# Fitting a nanobody to an archaeal Fe-S cluster protein

How can a binder cover a surface that mixes nonpolar, polar and charged groups? Burying a leucine is usually favorable, but burying a glutamate or histidine costs its hydrogen bonds to water unless the binder replaces them. This was the problem posed by a site on an archaeal Fe-S cluster protein, made of beta strands, nearby loops and part of a helix. Every structure and binding effect below was a computational prediction, and none was measured.

Target sequence: MNSHDMYQEHVLDHFAHPRNKEHVKNANALASNVNPLCGDTIGIEIRVKEGVIKTIGFTGTGCAISQASASIITEFVKGKKISAVKRMTSDDVFDVIGVPVTNARKKCALLAFQTIRKALEGVV

Starting nanobody (VHH): QVQLVETGGGLVQPGGSLRLSCTASGFTFSLFFNTWYRQAPGKQRELVAVIRPEDGSTNYTDSVRGRFTISRDNTKNMVYLQMNSLKPEDTAVYYCNVNGGSSWGQGTQVTVSS

Numbering runs sequentially along each chain and follows no antibody scheme.

In the starting model, the nanobody's CDR1 loop laid F33 across target L30, A31, S32, G43 and E45. In CDR2, R52 formed a salt bridge with target E45, and both R52 and D55 hydrogen-bonded to target H23. In CDR3, N99 made a backbone-to-backbone hydrogen bond with target S32. Each round edited the best design so far, called the parent.

## Round 1: N59->S + S102->L

The pair N59->S + S102->L was predicted to bind worse. In CDR2, the shorter serine gave up N59's faint contact with target V24 and K25. The new CDR3 leucine packed against target K118, and framework Q44 reached target V124, but binder N99 lost its packing and backbone bond with target S32. The peripheral gains may not have repaid that loss.

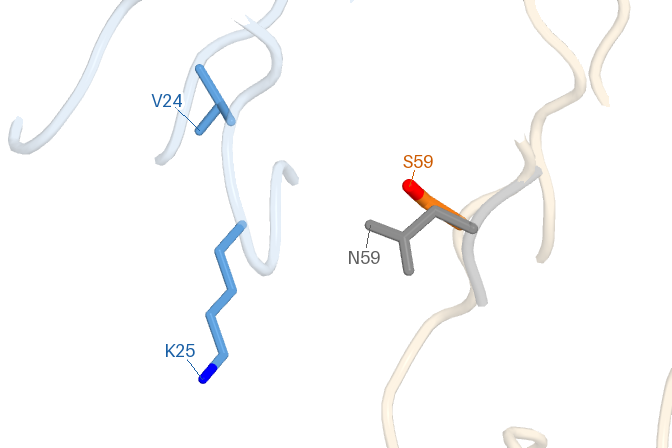
N59->S near target V24 and K25, with the old side chain gray, the new one orange and target residues blue. Here and below, any dashes link polar atoms that lie close in one sampled model; a bond that most other predictions lack is treated as absent in the text.

## Round 2: R52->Y + D55->R + S57->F + G101->S

R52->Y + D55->R + S57->F + G101->S ranked far worse, and the model could not place the binder reliably. The edits removed the arginine paired with target E45 and reversed the charge of a partner of target H23. Either could have been costly, though neither was separated from the changes at lightly engaged S57 and G101.

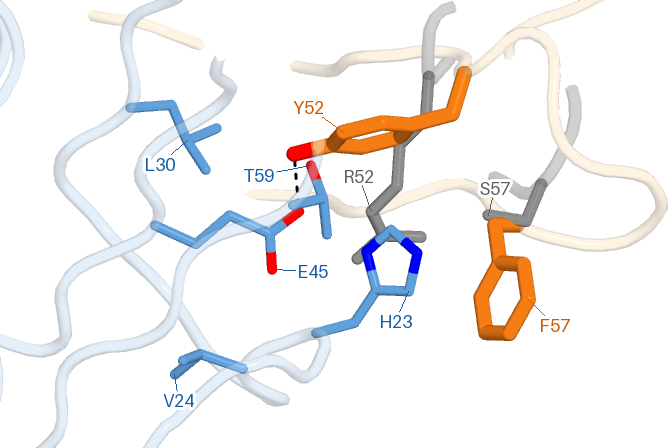
R52->Y and S57->F with target H23, V24, L30, E45 and T59.

## Round 3: N59->L + G101->P

N59->L + G101->P gave a predicted gain and became the parent. Where asparagine had skimmed target V24 and K25, leucine packed on target A27, a suitable nonpolar partner. Proline, like the glycine before it, only grazed target K118, but may have stiffened CDR3. Binder N99 lost its packing on target S32. Neither edit could be credited alone.

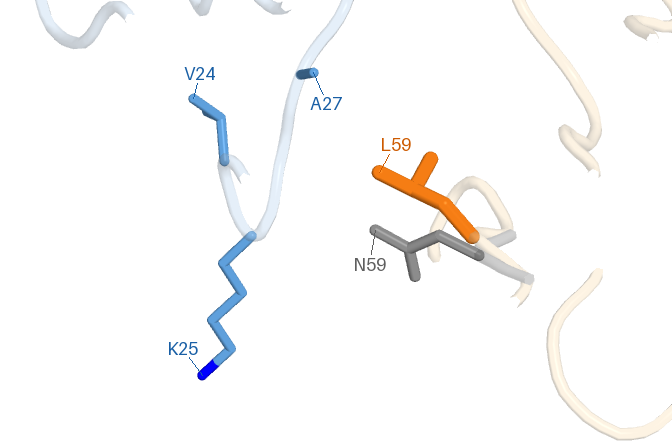
N59->L with target V24, K25 and A27.

## Round 4: S57->L

S57->L caused a large predicted loss and left no dependable binding geometry. This CDR2 serine had only brushed target H23, so its contacts did not explain the result. It may instead have supported the shape of the loop.

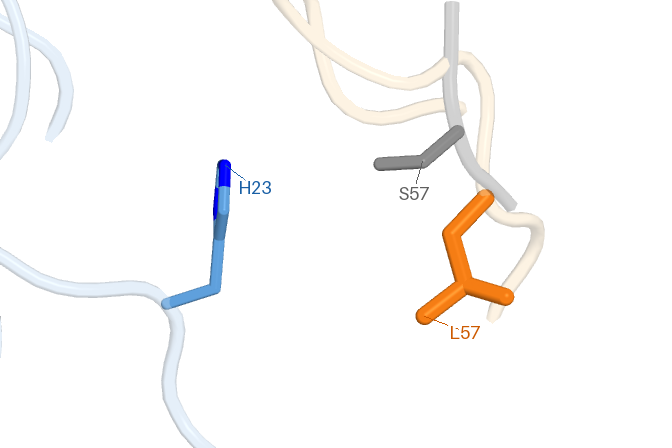
S57->L beside target H23.

## Round 5: F33->P + G100->T

With F33->P + G100->T, the nanobody was far less likely to bind, by the model, and its placement became uncertain. Proline removed the ring covering the target's strands and restricted the CDR1 backbone, a plausible cause. However, replacing flexible G100, near target K118, could also have disturbed CDR3.

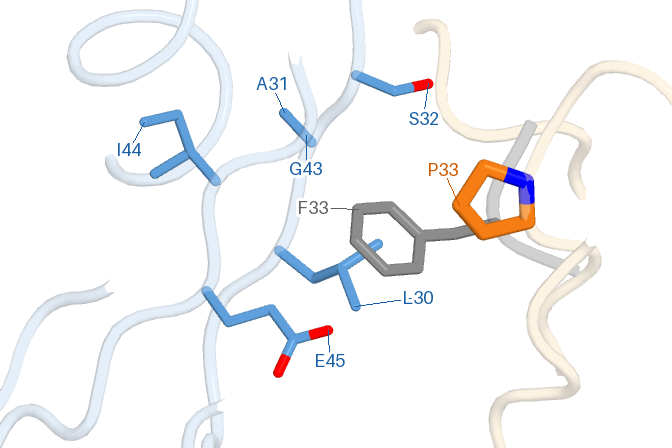
F33->P with target L30, A31, S32, G43, I44 and E45.

## Round 6: F33->M

F33->M underperformed in silico. Methionine kept the packing on target L30, S32, G43 and E45 and made a backbone hydrogen bond to target S32, but no longer reached target A31. A flexible chain probably covered this patch less well than a flat, rigid ring.

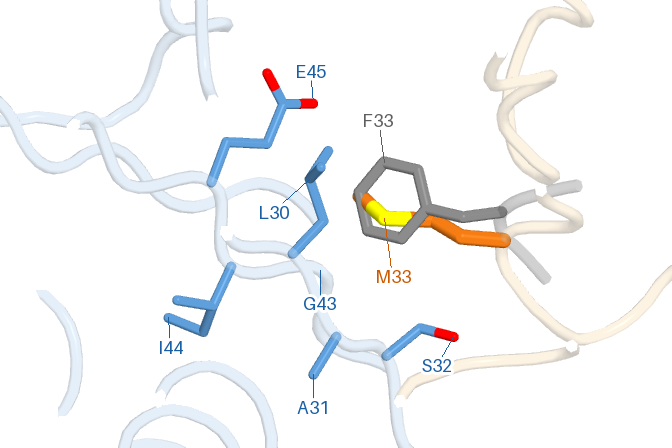
F33->M with target L30, A31, S32, G43, I44 and E45.

## Round 7: R52->Q + E54->Q

The variant R52->Q + E54->Q was predicted to bind much worse, with no trustworthy pose. Binder E54 had only skirted target T59 and G60, whereas R52 had engaged target H23 and E45. Glutamine can hydrogen-bond but cannot form a salt bridge, making the loss of arginine the likelier cause.

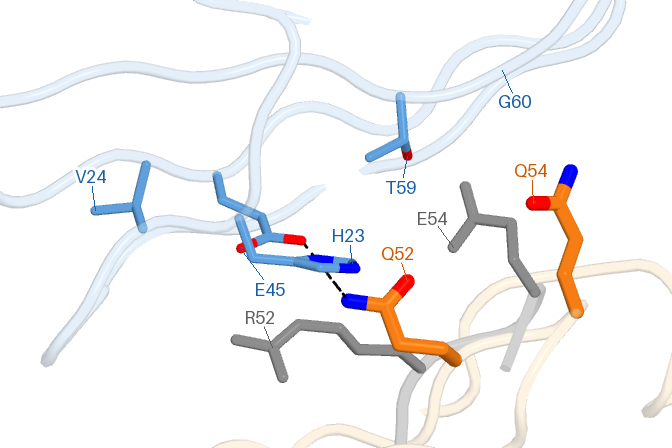
R52->Q and E54->Q with target H23, V24, E45, T59 and G60.

## Round 8: F33->K + R52->Y + S57->T + L59->V

F33->K + R52->Y + S57->T + L59->V ranked far below the parent and could not be positioned with confidence. The edits removed the ring over the target's strands and the charge paired with target E45, branched S57, and shortened the side chain against target A27. Any of these might have contributed.

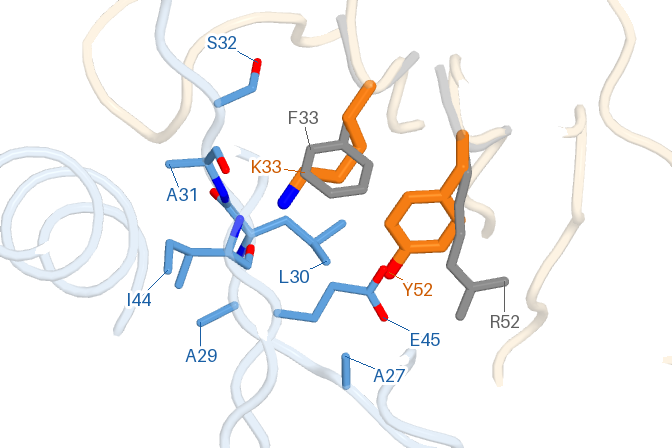
F33->K and R52->Y, laid onto the parent's pose, with target A27, A29, L30, A31, S32, I44 and E45.

## Round 9: S57->G + G100->S

For S57->G + G100->S, the predicted loss was large, and no convincing complex emerged. The original residues had made only glancing contacts, S57 with target H23 and G100 with target K118. Removing or introducing glycine changes backbone freedom, so altered loop shape was a possible explanation.

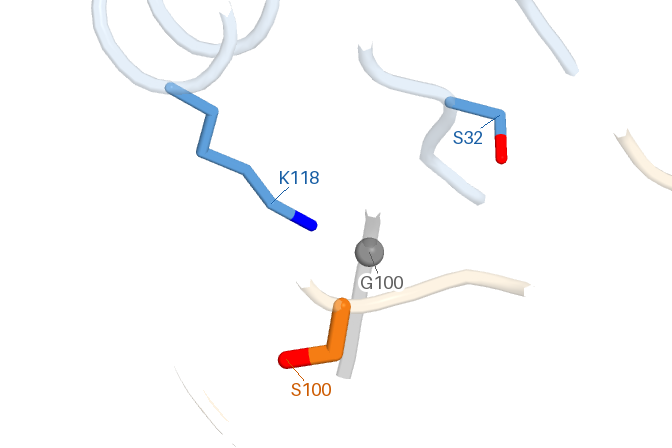
G100->S near target S32 and K118.

## Round 10: E54->D

E54->D outperformed the parent in silico and replaced it. Glutamate had hovered by target T59 and G60. Aspartate, one methylene shorter, packed on target T59 and hydrogen-bonded to target H23, while binder R52 and D55 lost their bonds to that histidine. With the charge unchanged, the benefit probably came from better placement of the carboxylate.

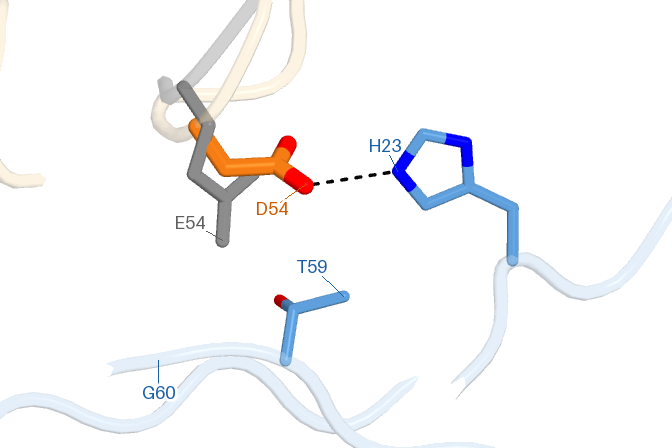
E54->D with target H23, T59 and G60.

## Round 11: L59->Y + N99->L

L59->Y + N99->L made binding less likely, by the model. The bulkier tyrosine packed on target N26 instead of A27. Binder N99 had lain loosely by target A31, S32 and K118, and its replacement made a backbone hydrogen bond to K118. That bond apparently did not offset the lost alanine packing, the lost amide, or both.

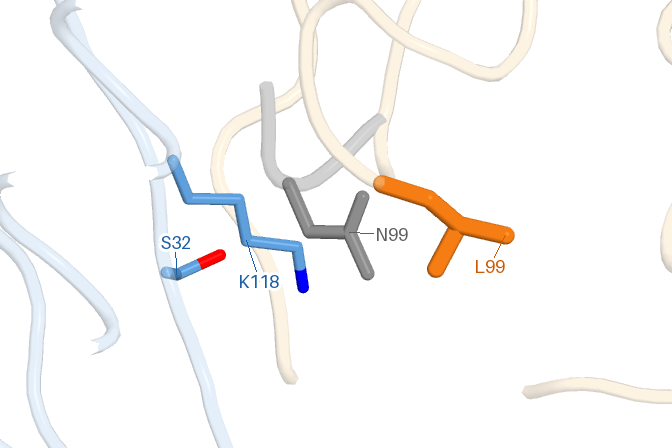
N99->L with target S32 and K118.

## Round 12: L31->I + F33->Y

L31->I + F33->Y was predicted to bind better, and both edits were kept. Tyrosine preserved the backbone bond to target S32 and most of the ring's packing, except on target I44, and added a hydrogen bond to target E45. A hydroxyl suits a ring that ends beside a carboxylate, so this was the likelier source of the gain. Binder position 31 had no persistent contact before or after, and D54 lost its packing on target T59.

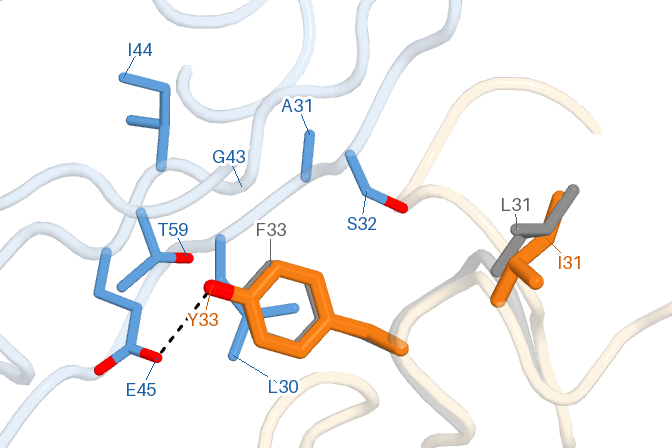
F33->Y and L31->I with target L30, A31, S32, G43, I44, E45 and T59.

## Round 13: F32->T

F32->T left predicted binding about the same, and the parent stayed. The phenylalanine had packed on target V34, while threonine merely grazed target S32. Unlike its neighbor in CDR1, this ring appeared dispensable.

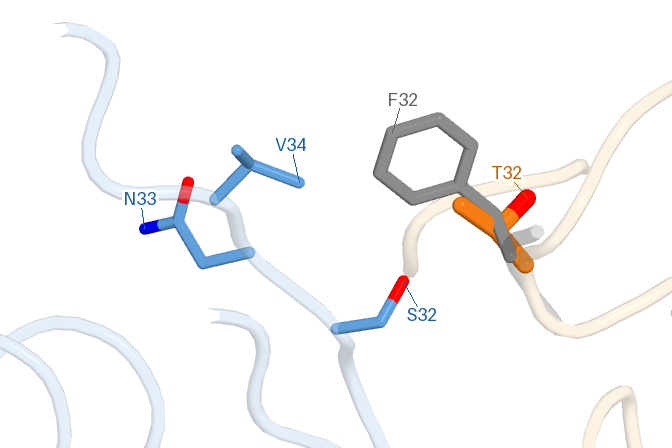
F32->T with target S32, N33 and V34.

## Round 14: S57->H

S57->H ranked far worse. Histidine lost the serine's faint contact with target H23 and found no lasting partner. Binder R52 regained its hydrogen bond to target H23, but L59 came off target A27. These shifts on either side were consistent with S57 helping to arrange CDR2.

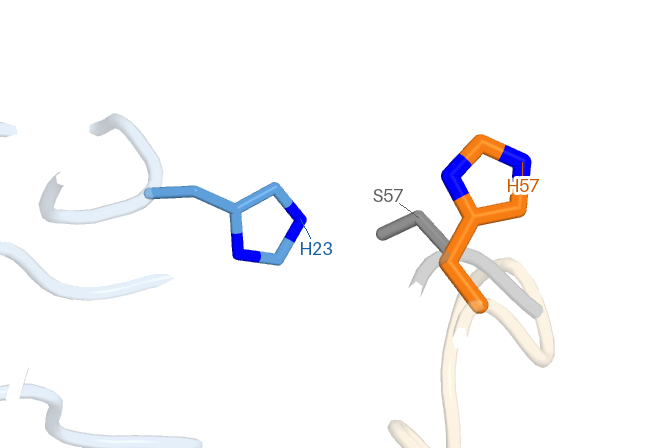
S57->H beside target H23.

## Round 15: F29->V + F32->T + N34->L + G100->R

F29->V + F32->T + N34->L + G100->R brought a predicted gain and became the parent. Binder positions 29 and 34 had no sustained target contact before or after, and T32 again gave up the packing on target V34. R100 put a positive charge near target K118, normally unfavorable, where glycine had made little contact.

Elsewhere, binder D54 recovered its packing on target T59. Binder N99 packed on target S32 and exchanged a backbone-to-backbone bond for one from its side chain to that serine's backbone. The loops may have settled differently, but no single edit could be credited.

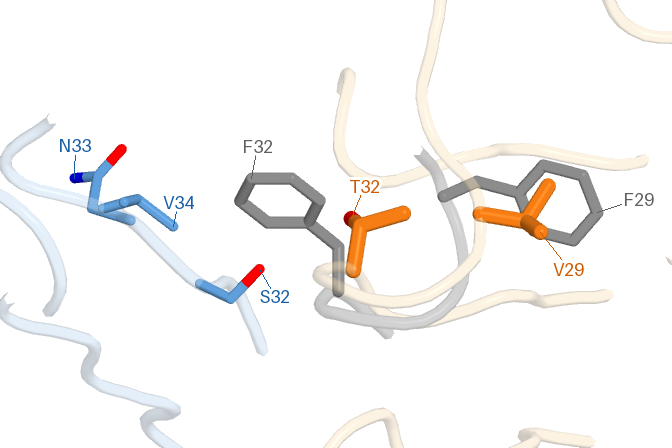
F32->T and F29->V with target S32, N33 and V34.

## Round 16: N99->L

N99->L was predicted to bind worse. Asparagine had hydrogen-bonded to the backbone and side chain of target S32, and through its own backbone to target K118. Leucine traded these bonds for packing on target L30 and A31, while binder D54 came off target T59 and P101 off target K118. This position seemed to need a polar group more than extra nonpolar surface.

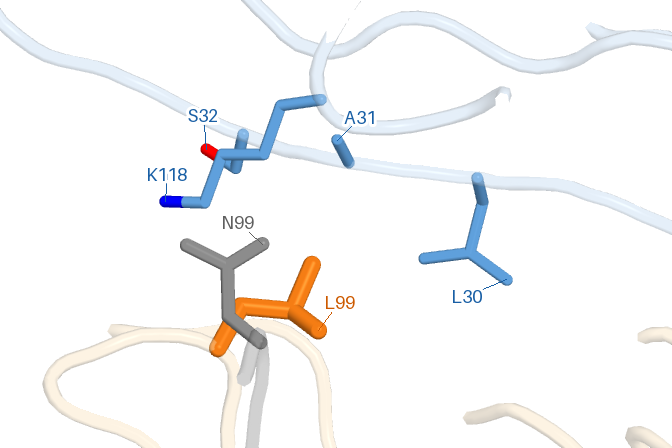
N99->L with target L30, A31, S32 and K118.

## The resulting design

The best design came from round 15 and also carried the edits of rounds 3, 10 and 12. It ranked far better than the start, with a confidently predicted interface.

Final sequence: QVQLVETGGGLVQPGGSLRLSCTASGFTVSITYLTWYRQAPGKQRELVAVIRPDDGSTLYTDSVRGRFTISRDNTKNMVYLQMNSLKPEDTAVYYCNVNRPSSWGQGTQVTVSS

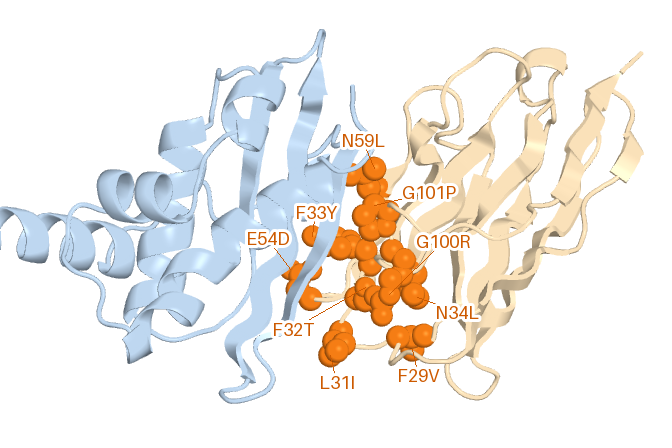
The whole final complex, with the target pale blue, the binder pale orange and side chains that differ from the start as orange spheres.

## What this target wants from a binder

The predictions favored an aromatic ring at binder position 33, covering target L30, A31, S32 and G43, with tyrosine also bonding to target E45. Beside it, they favored arginine at 52 for the salt bridge to that glutamate, although R52 was never changed alone. A short aspartate at 54 suited target H23 and T59, and asparagine at 99 satisfied the polar groups of target S32.

Nonpolar contacts completed the final model: binder I31 on target V34, L47 on N28, V50 on L30, L59 on A27, and P101 on K118 and E121. Binder position 32 did not need its ring, and R100 was tolerated near target K118 without evidence that it helped.

The predictions argued against giving up the ring at binder position 33, the charge at 52 or the amide at 99. They also argued against replacing binder S57: despite its slight contact with the target, every variant that changed it ranked far worse.